# Designing a minibinder for a DUF5675 protein

The target is a DUF5675 domain-containing protein from Vibrio algivorus.

Target sequence: MPELPVYHLKRRYFGFGTFSDWYDVQGNLICNTVEQPWNNNEVGASCVKEGVYVISPFDSPSHGDVYILSAPQLGVTKTPEEGGTRSLCEIHVANTPSELKGCIAPGESFGVVNNQWAVVSSQKAFDKLKELLDNKPAILVIGKA

Starting binder sequence: MREVYRALERYFRERGDERKLRALERYRDLIEEISEDPEEQAILFQLLDAMGISLEEVIRAAREGKFEERVAEAVIVALALLEEVRRELQ

This is the structural model for those sequences.
């Protein structure tokens, strides 16, 4: 069993959203992402805390085959039953910050969608990201750019 | 890893840190299992490194019996994250 892949999400914070570059350890840009603005870790209203996460495959009732974040030390559990302050924080297809409730959406680039700064081509980017992750867990380090 | 666990246990016990002792004890069985599995130990070391903690720091702290709080906490966090990884690899 080899070591896990490690990725870095490098965030830039704005009042209208949180926009990031997703890198591997070699510094290659894998995709861009969007999240909600930081709002004091409030459930449904904030991106999640910075830190080290395990991401893993998850069968989302709302979004199908996605990836989900886990970092119990940051209060982020996969499911509400596990007792985290945050749960069901997924990586899934979406374009705009207003579509997200603590989740992360990948895109091929940044752009404007529905009068919001957003990611574009989210399905294409997520398909590529899932192919790269190969239905296996990985380490995602979330921090400032 | 058994030596690191014992050193942390002693460290928290000497400080009277009951909460951290209970947190650490949760991972006793995990420590025993991974001590025989170099690949899982390697993942633990990746998690520590991602948190900015080197294996050398941990070993030195354990040998000297002198942990910085951030190092002691990081080991517990890394064990929690490794537990998550193990669930995914079943």
């Amino acid at each position: 069993m080899p070591e896990l892949p490690v990725y870095h999400l490098k965030r830039r914070y704005f009042g209208f959203g949180t926009f990031s570059d997703w890198y591997d350890v070699q510094g290659n840009l894998i995709c861009n992402t969007v999240e909600q603005p930081w709002n004091n870790n409030e459930v449904g209203a904030s991106c999640v805390k910075e830190g080290v996460y395990v991401i893993s495959p998850f069968d989302s009732p709302s979004h199908g085959d996605v990836y989900i974040l886990s970092a119990p030390q940051l209060g982020v559990t996969k499911t509400p039953e596990e007792g985290g302050t945050r749960s069901l924080c997924e990586i899934h297809v979406a374009n705009t910050p207003s579509e997200l409730k603590g989740c992360i959406a990948p895109g091929e680039s940044f752009g404007v969608v529905n009068n919001q700064w957003a990611v574009v081509s989210s399905q294409k980017a997520f398909d590529k990201l899932k192919e790269l992750l190969d239905n296996k867990p990985a380490i995602l380090v979330i921090g400032k750019a | 890893m058994r030596e690191v666990y014992r050193a942390l246990e002693r460290y928290f016990r000497e400080r009277g840190d009951e909460r951290k002792l209970r947190a650490l004890e949760r991972y006793r069985d995990l420590i025993e299992e991974i001590s025989e599995d170099p690949e899982e130990q390697a993942i633990l070391f990746q998690l520590l490194d991602a948190m900015g903690i080197s294996l050398e720091e941990v070993i030195r702290a354990a040998r000297e019996g002198k942990f910085e709080e951030r190092v002691a906490e990081a080991v517990i966090v890394a064990l929690a994250l490794l537990e998550e990884v193990r669930r995914e690899l079943q």

All structures and binding effects here are model predictions, and experiments might show something different.

## The surface around the target's Val52 and Ser70

Binder Ala50, in helix 3, touches target Val52, while Leu81, in helix 5, nestles against target Val52, Val54, Ala71 and Gln73. What happens when Ala50Ser and Leu81Ile are made together?

Prediction: The pair is expected to destabilize the complex greatly, and the binder cannot be placed reliably. Serine brings a hydroxyl to a nonpolar contact, and isoleucine branches closer to the backbone than leucine. Either could spoil the fit, but their effects cannot be separated.

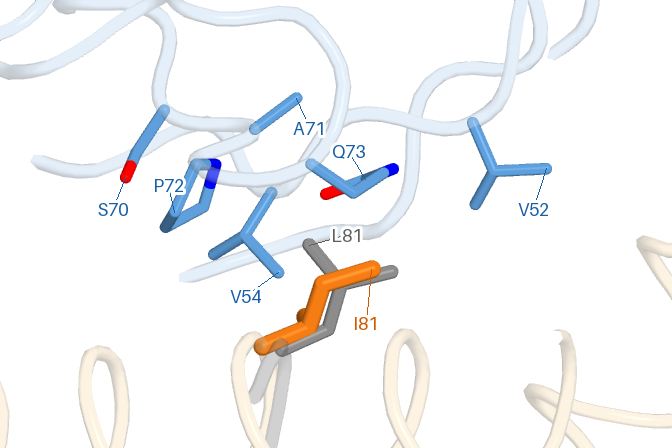
Leu81Ile, laid onto the earlier design's pose, with the old side chain in gray, the new one in orange, and target residues including Val52, Val54, Ala71 and Gln73 in blue. Dashes in these pictures mark polar contacts in a single prediction; the description keeps to bonds found in a majority of the models.

Can Leu81Met alone fill the binder leucine's place against target Val52, Val54, Ala71 and Gln73?

Prediction: Methionine is predicted to destabilize the complex, leaving the binding arrangement uncertain. It is hydrophobic too, but longer and more flexible, which suggests that this site depends on shape as well as on nonpolar character.

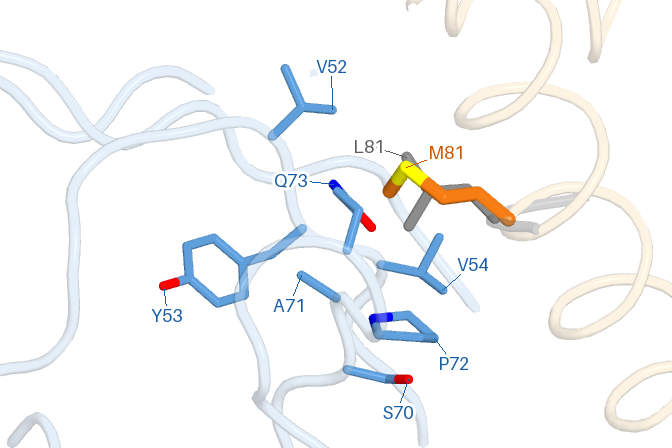
Leu81Met with target Val52, Val54, Ala71 and Gln73.

Binder Glu84, in helix 5, hydrogen-bonds to target Ser70 and rests against Ser70 and Pro72, but also lies near the like-charged target Glu82. What does Glu84Ser do?

Prediction: The modelled complex is destabilized. Serine only grazes target Ser70, and binder Glu39 and Glu40 lose their contacts with target Met1. The lost hydrogen bond and surface contact probably outweigh any relief from charge repulsion.

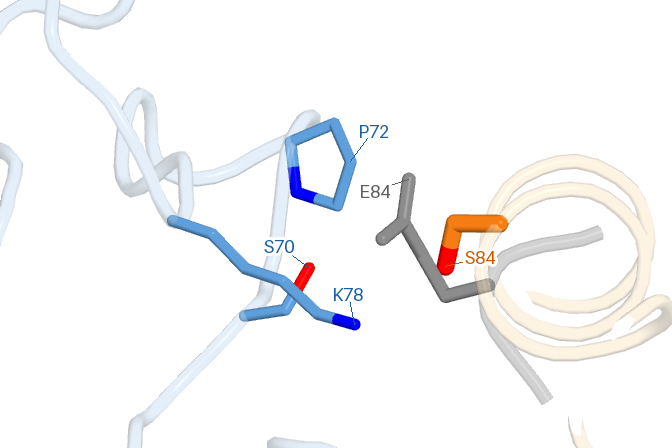
Glu84Ser with target Ser70, Pro72 and Lys78.

What if Glu84Gly removes the binder side chain that meets target Ser70 and Pro72 altogether?

Prediction: This variant is also predicted to destabilize the complex. Glycine makes no lasting contact with the target, and binder Glu88 loses touch with target Pro137. Besides leaving a gap, glycine may loosen the helix.

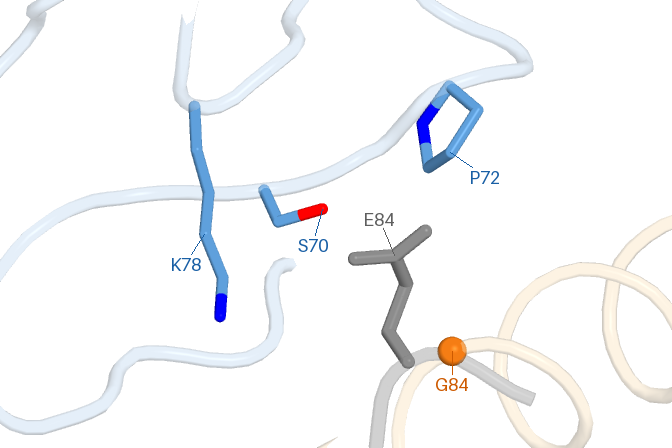
Glu84Gly with target Ser70, Pro72 and Lys78.

## The target's Leu4 and the surrounding surface

Binder Gln46, in helix 3, lies against target Glu3, Leu4 and Ile139 and hydrogen-bonds to the backbone of Leu4. How does Gln46Ala fare?

Prediction: Destabilization is the computed result, with no dependable placement of the binder. Alanine favors helices, but it is short and has no amide, so it probably gives up both the hydrogen bond and much of the contact.

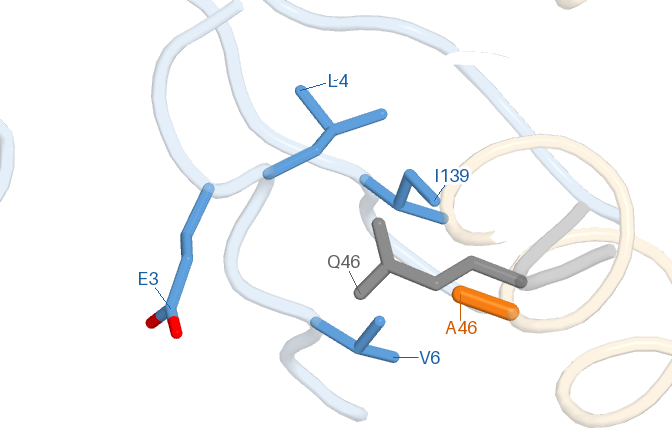
Gln46Ala with target Glu3, Leu4, Val6 and Ile139.

Binder Ala42, in helix 3, touches target Glu3, and binder Glu84 bonds to target Ser70 near the acidic Glu82. What follows from combining Ala42Ser with Glu84Arg?

Prediction: Together they are predicted to destabilize the complex severely, and no clear binding geometry emerges. Arginine might seem a good partner for target Glu82, but it may fit poorly beside Ser70 and Pro72. The serine could also be responsible.

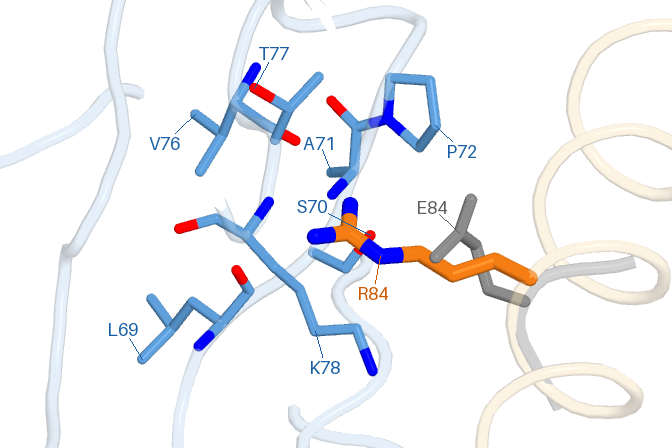
Glu84Arg, laid onto the earlier design's pose, with target Ser70, Pro72 and Lys78.

Binder Leu47, in helix 3, leans on target Ile139. Does Leu47Ile make a difference?

Prediction: Computed stability is essentially unchanged, and the starting design remains the best so far. Isoleucine keeps the contact with target Ile139 and adds Leu4, while binder Glu40 and Ile43 lose touch with target Met1 and binder Glu39 loses its hydrogen bond there. The gains and losses may cancel.

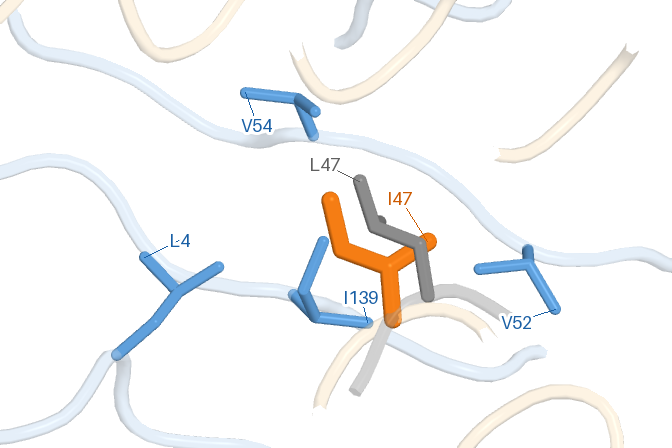
Leu47Ile with target Leu4, Val52, Val54 and Ile139.

Binder Gln46 bonds to the backbone of target Leu4, and binder Val85, in helix 5, touches target Leu4 and Val54. What is the effect of Gln46Ile with Val85Trp?

Prediction: The combination is expected to destabilize the complex. The binder shifts, with Ile46 touching only target Leu4 and Trp85 meeting target Leu4 and Pro137. Some contacts form elsewhere, but others go, including that of binder Ala50 with target Val52. The missing hydrogen bond, the bulky ring or both could account for the result.

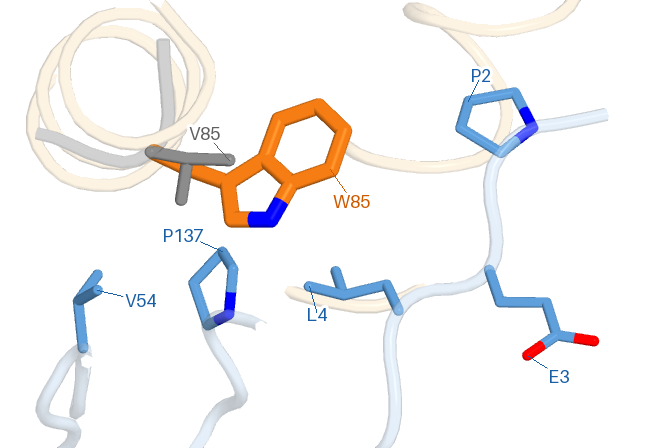
Val85Trp with target Pro2, Glu3, Leu4, Val54 and Pro137.

Gln46Glu keeps nearly the same shape in the binder side chain that meets target Glu3, Leu4 and Ile139. How does the complex respond?

Prediction: Glutamate is predicted to destabilize it, and the binder's position becomes uncertain. Unlike glutamine, charged glutamate cannot donate a hydrogen bond from its side chain, and it brings a negative charge near target Glu3. Both differences plausibly matter.

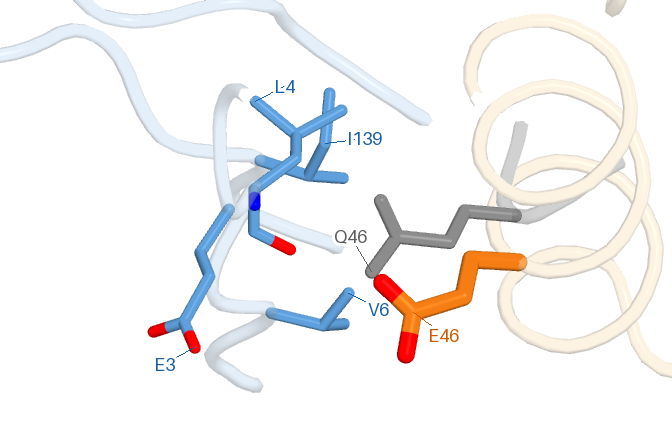
Gln46Glu with target Glu3, Leu4, Val6 and Ile139.

In helix 5, binder Leu81 covers the patch around target Val52 and Val54, and Leu89 touches target Met1 and Pro137. What comes of Leu81Ile with Leu89Ile?

Prediction: A large destabilization is computed, again without a trustworthy arrangement of the two proteins. Both variants containing Leu81Ile fare very poorly, which casts suspicion on it, although it is never tested alone.

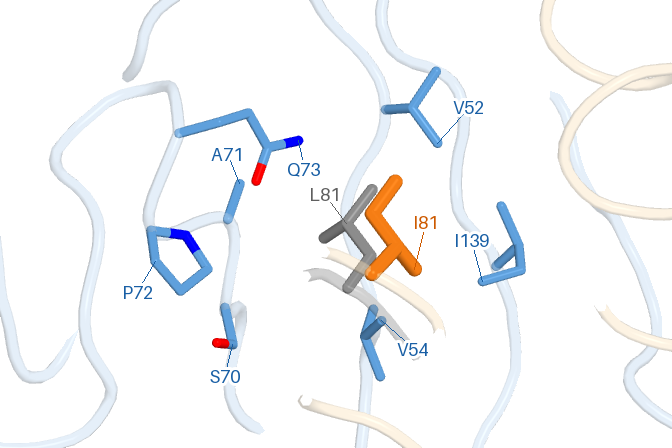
Leu81Ile with target Val52, Val54, Ala71 and Gln73.

## Helix 3 and the contact with the target's Gln73

Binder Met51, in helix 3, touches target Val52. What does Met51Leu do?

Prediction: Leucine is predicted to stabilize the complex, and this variant becomes the best design so far. The contact with target Val52 remains. Binder Glu84 gains target Val54 and, in this model, moves away from target Glu82, while binder Glu40 and Ile43 lose target Met1. The less flexible leucine may settle against the valine more readily than methionine does.

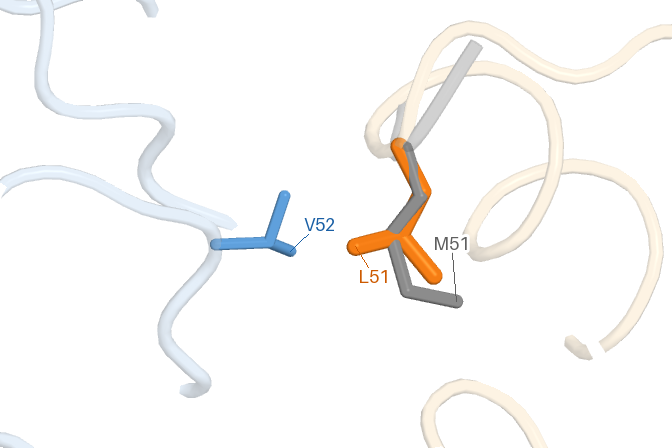
Met51Leu with target Val52.

In the design carrying Leu51, binder Ile43 in helix 3 touches target Leu4, and Glu18 in helix 2 has no regular contact with the target. How do Glu18Arg and Ile43Val fare together?

Prediction: The pair stabilizes the modelled complex, and both replacements are carried forward. Val43 touches target Met1 as well as Leu4, and binder Glu40, Leu82 and Val85 also gain Met1. The smaller valine may leave room for the end of the target chain. Arg18 stays off the interface, but it could act through overall charge or the binder's fold, so neither replacement can take sole credit.

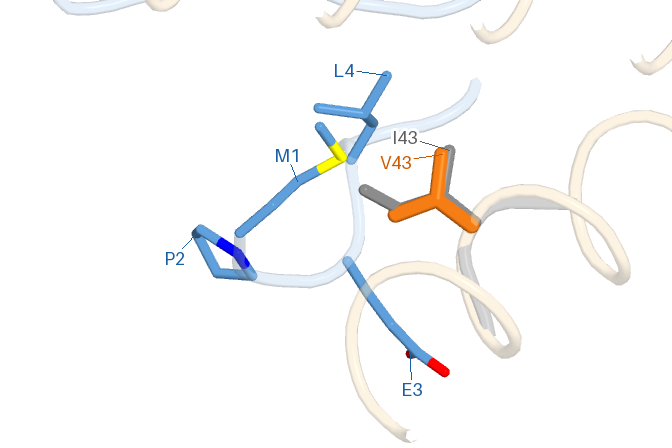
Ile43Val with target Met1, Pro2, Glu3 and Leu4.

In this updated design, binder Gln46 touches target Glu3 and Leu4 and still bonds to the Leu4 backbone. What happens with Gln46Trp?

Prediction: Tryptophan is expected to destabilize the complex sharply, and the binder has no well-defined position. The ring is probably too large and rigid to copy glutamine's interaction. With the earlier variants, this points to a need for both glutamine's size and its amide.

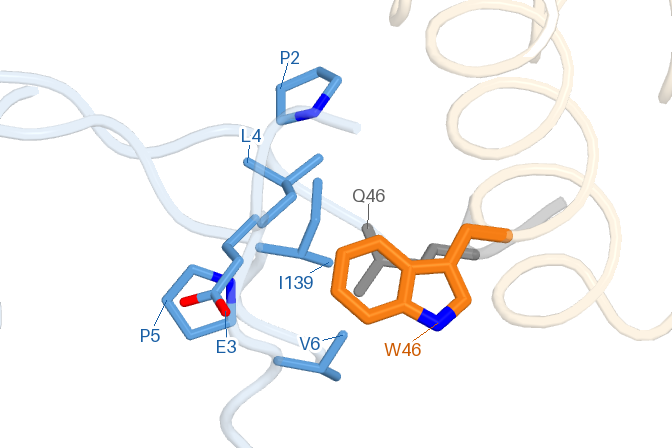
Gln46Trp with target Glu3, Leu4, Val6 and Ile139.

Binder Val77, in helix 5, rests against target Gln73. What is the effect of Val77Ser?

Prediction: The replacement is predicted to stabilize the complex and joins the best design so far. Serine still touches target Gln73, while binder Ala80 gains target Pro72 and binder Leu81 gains target Tyr53 and regains Ala71. A smaller, polar side chain may suit the neighboring glutamine and let the helix sit closer.

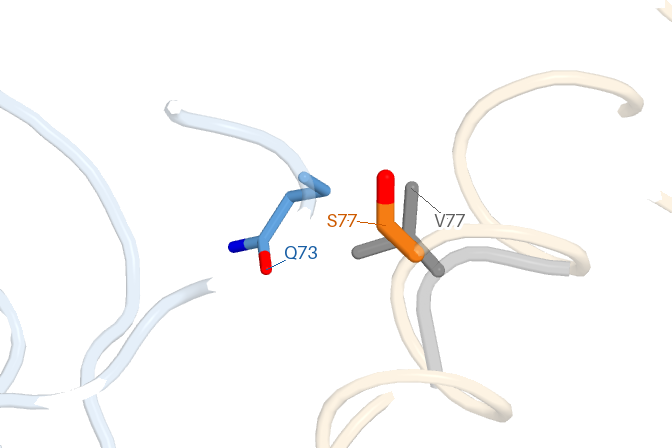
Val77Ser with target Gln73.

## The target's Met1 and the face of helix 5

With Ser77 in place, binder Glu40 in helix 3 touches target Met1. How does Glu40Leu change things?

Prediction: The computed effect is to destabilize the complex. Leucine keeps the contact with target Met1, but binder Arg86 loses its own. The contacts do not explain this well, though glutamate may be better suited to a position near solvent and the target's amino terminus.

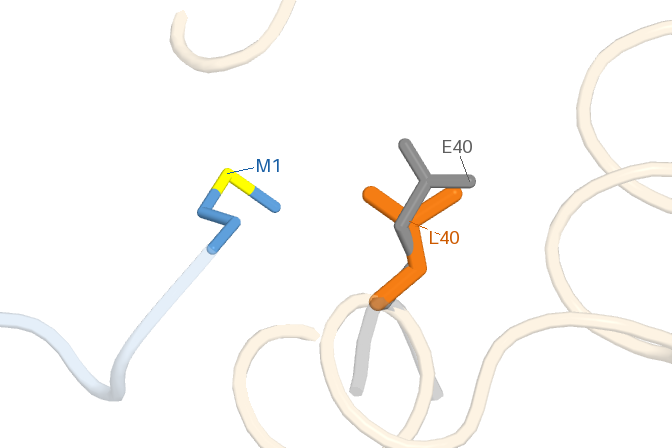
Glu40Leu with target Met1.

Binder Leu81 now meets target Val52, Tyr53, Val54, Ala71 and Gln73. What does Leu81Phe do there?

Prediction: Phenylalanine is predicted to destabilize the complex strongly, leaving no reliable binding mode. Its flat ring probably cannot fit the space that leucine occupies. None of the hydrophobic alternatives tried here matches leucine.

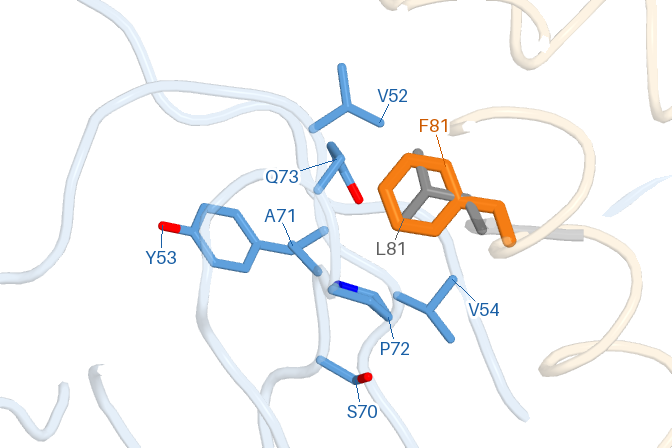
Leu81Phe with target Val52, Tyr53, Val54, Ala71 and Gln73.

Binder Glu84 bonds to target Ser70, touches Pro72 and is again close to target Glu82. How does Glu84Tyr fare?

Prediction: The modelled complex is greatly destabilized. Tyrosine touches target Ser70, Pro72 and Lys78 and hydrogen-bonds to target Glu82, but the bond to Ser70 is gone and binder Arg86 loses target Met1. These contacts hardly explain so large a penalty. Still, the serine and glycine variants also lack the Ser70 bond, which suggests that it matters.

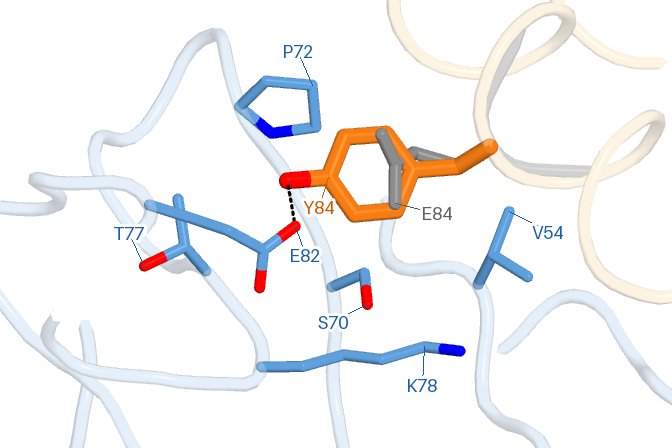
Glu84Tyr with target Ser70, Pro72, Lys78 and Glu82.

Binder Val43 now touches only Met1 on the target. What follows from Val43Thr?

Prediction: Threonine is expected to destabilize the complex. It keeps the contact with target Met1, but binder Ala42 loses target Glu3. Since threonine is close to valine in shape, the likely cost is a hydroxyl set against a nonpolar side chain.

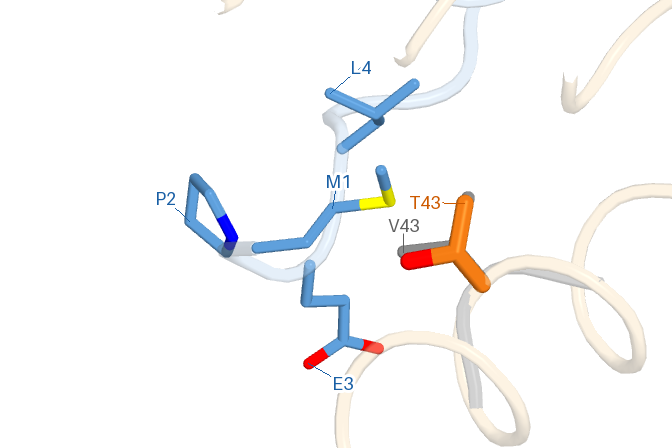
Val43Thr with target Met1, Pro2, Glu3 and Leu4.

## What this target wants from a binder

The best design overall carries Glu18Arg, Ile43Val, Met51Leu and Val77Ser. Its complex is predicted to be far more stable than the starting one, and its interface is modelled with confidence.

Final binder sequence: MREVYRALERYFRERGDRRKLRALERYRDLIEEISEDPEEQAVLFQLLDALGISLEEVIRAAREGKFEERVAEAVISALALLEEVRRELQ

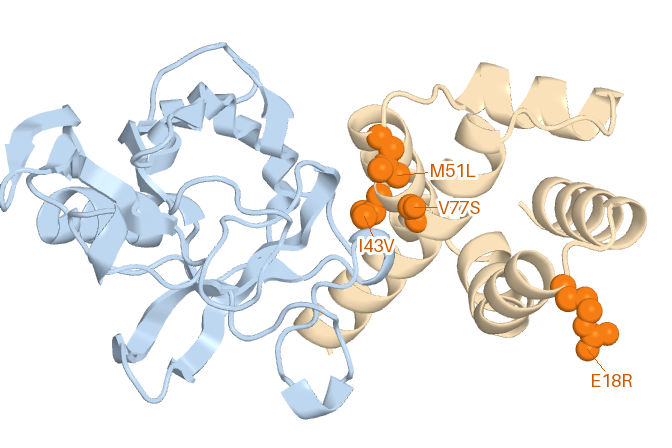
The final complex, with the target in pale blue, the binder in pale orange and the side chains that differ from the start as orange spheres.

The predictions favor a binder whose helices 3 and 5 cover the target's nonpolar Met1, Leu4, Val52, Val54 and Ile139 with aliphatic side chains of modest size. Leucine is preferred at binder position 81, in the patch around target Val52 and Val54, and at 51, beside Val52. Position 47 accepts leucine or isoleucine. At 43, next to target Met1, the nonpolar valine does better than threonine, while at 77, beside target Gln73, the small, polar serine does better than valine.

The predictions also favor keeping particular polar partners: binder Gln46 for the backbone of target Leu4, binder Glu84 for target Ser70, and glutamate over leucine at binder position 40. Binder Glu39 bonds to the backbone of target Met1, binder Glu88 pairs with target Ser56 and Lys78, and binder Arg87 forms a salt bridge with target Glu82, although none of these three is tested by replacement.

The changes to avoid, on these predictions, are aromatic rings at binder positions 46, 81 and 84, shortening the side chain at 46 or 84, and a negative charge at 46. Even a similar-looking replacement can be costly where shape or a hydrogen bond appears to set the fit.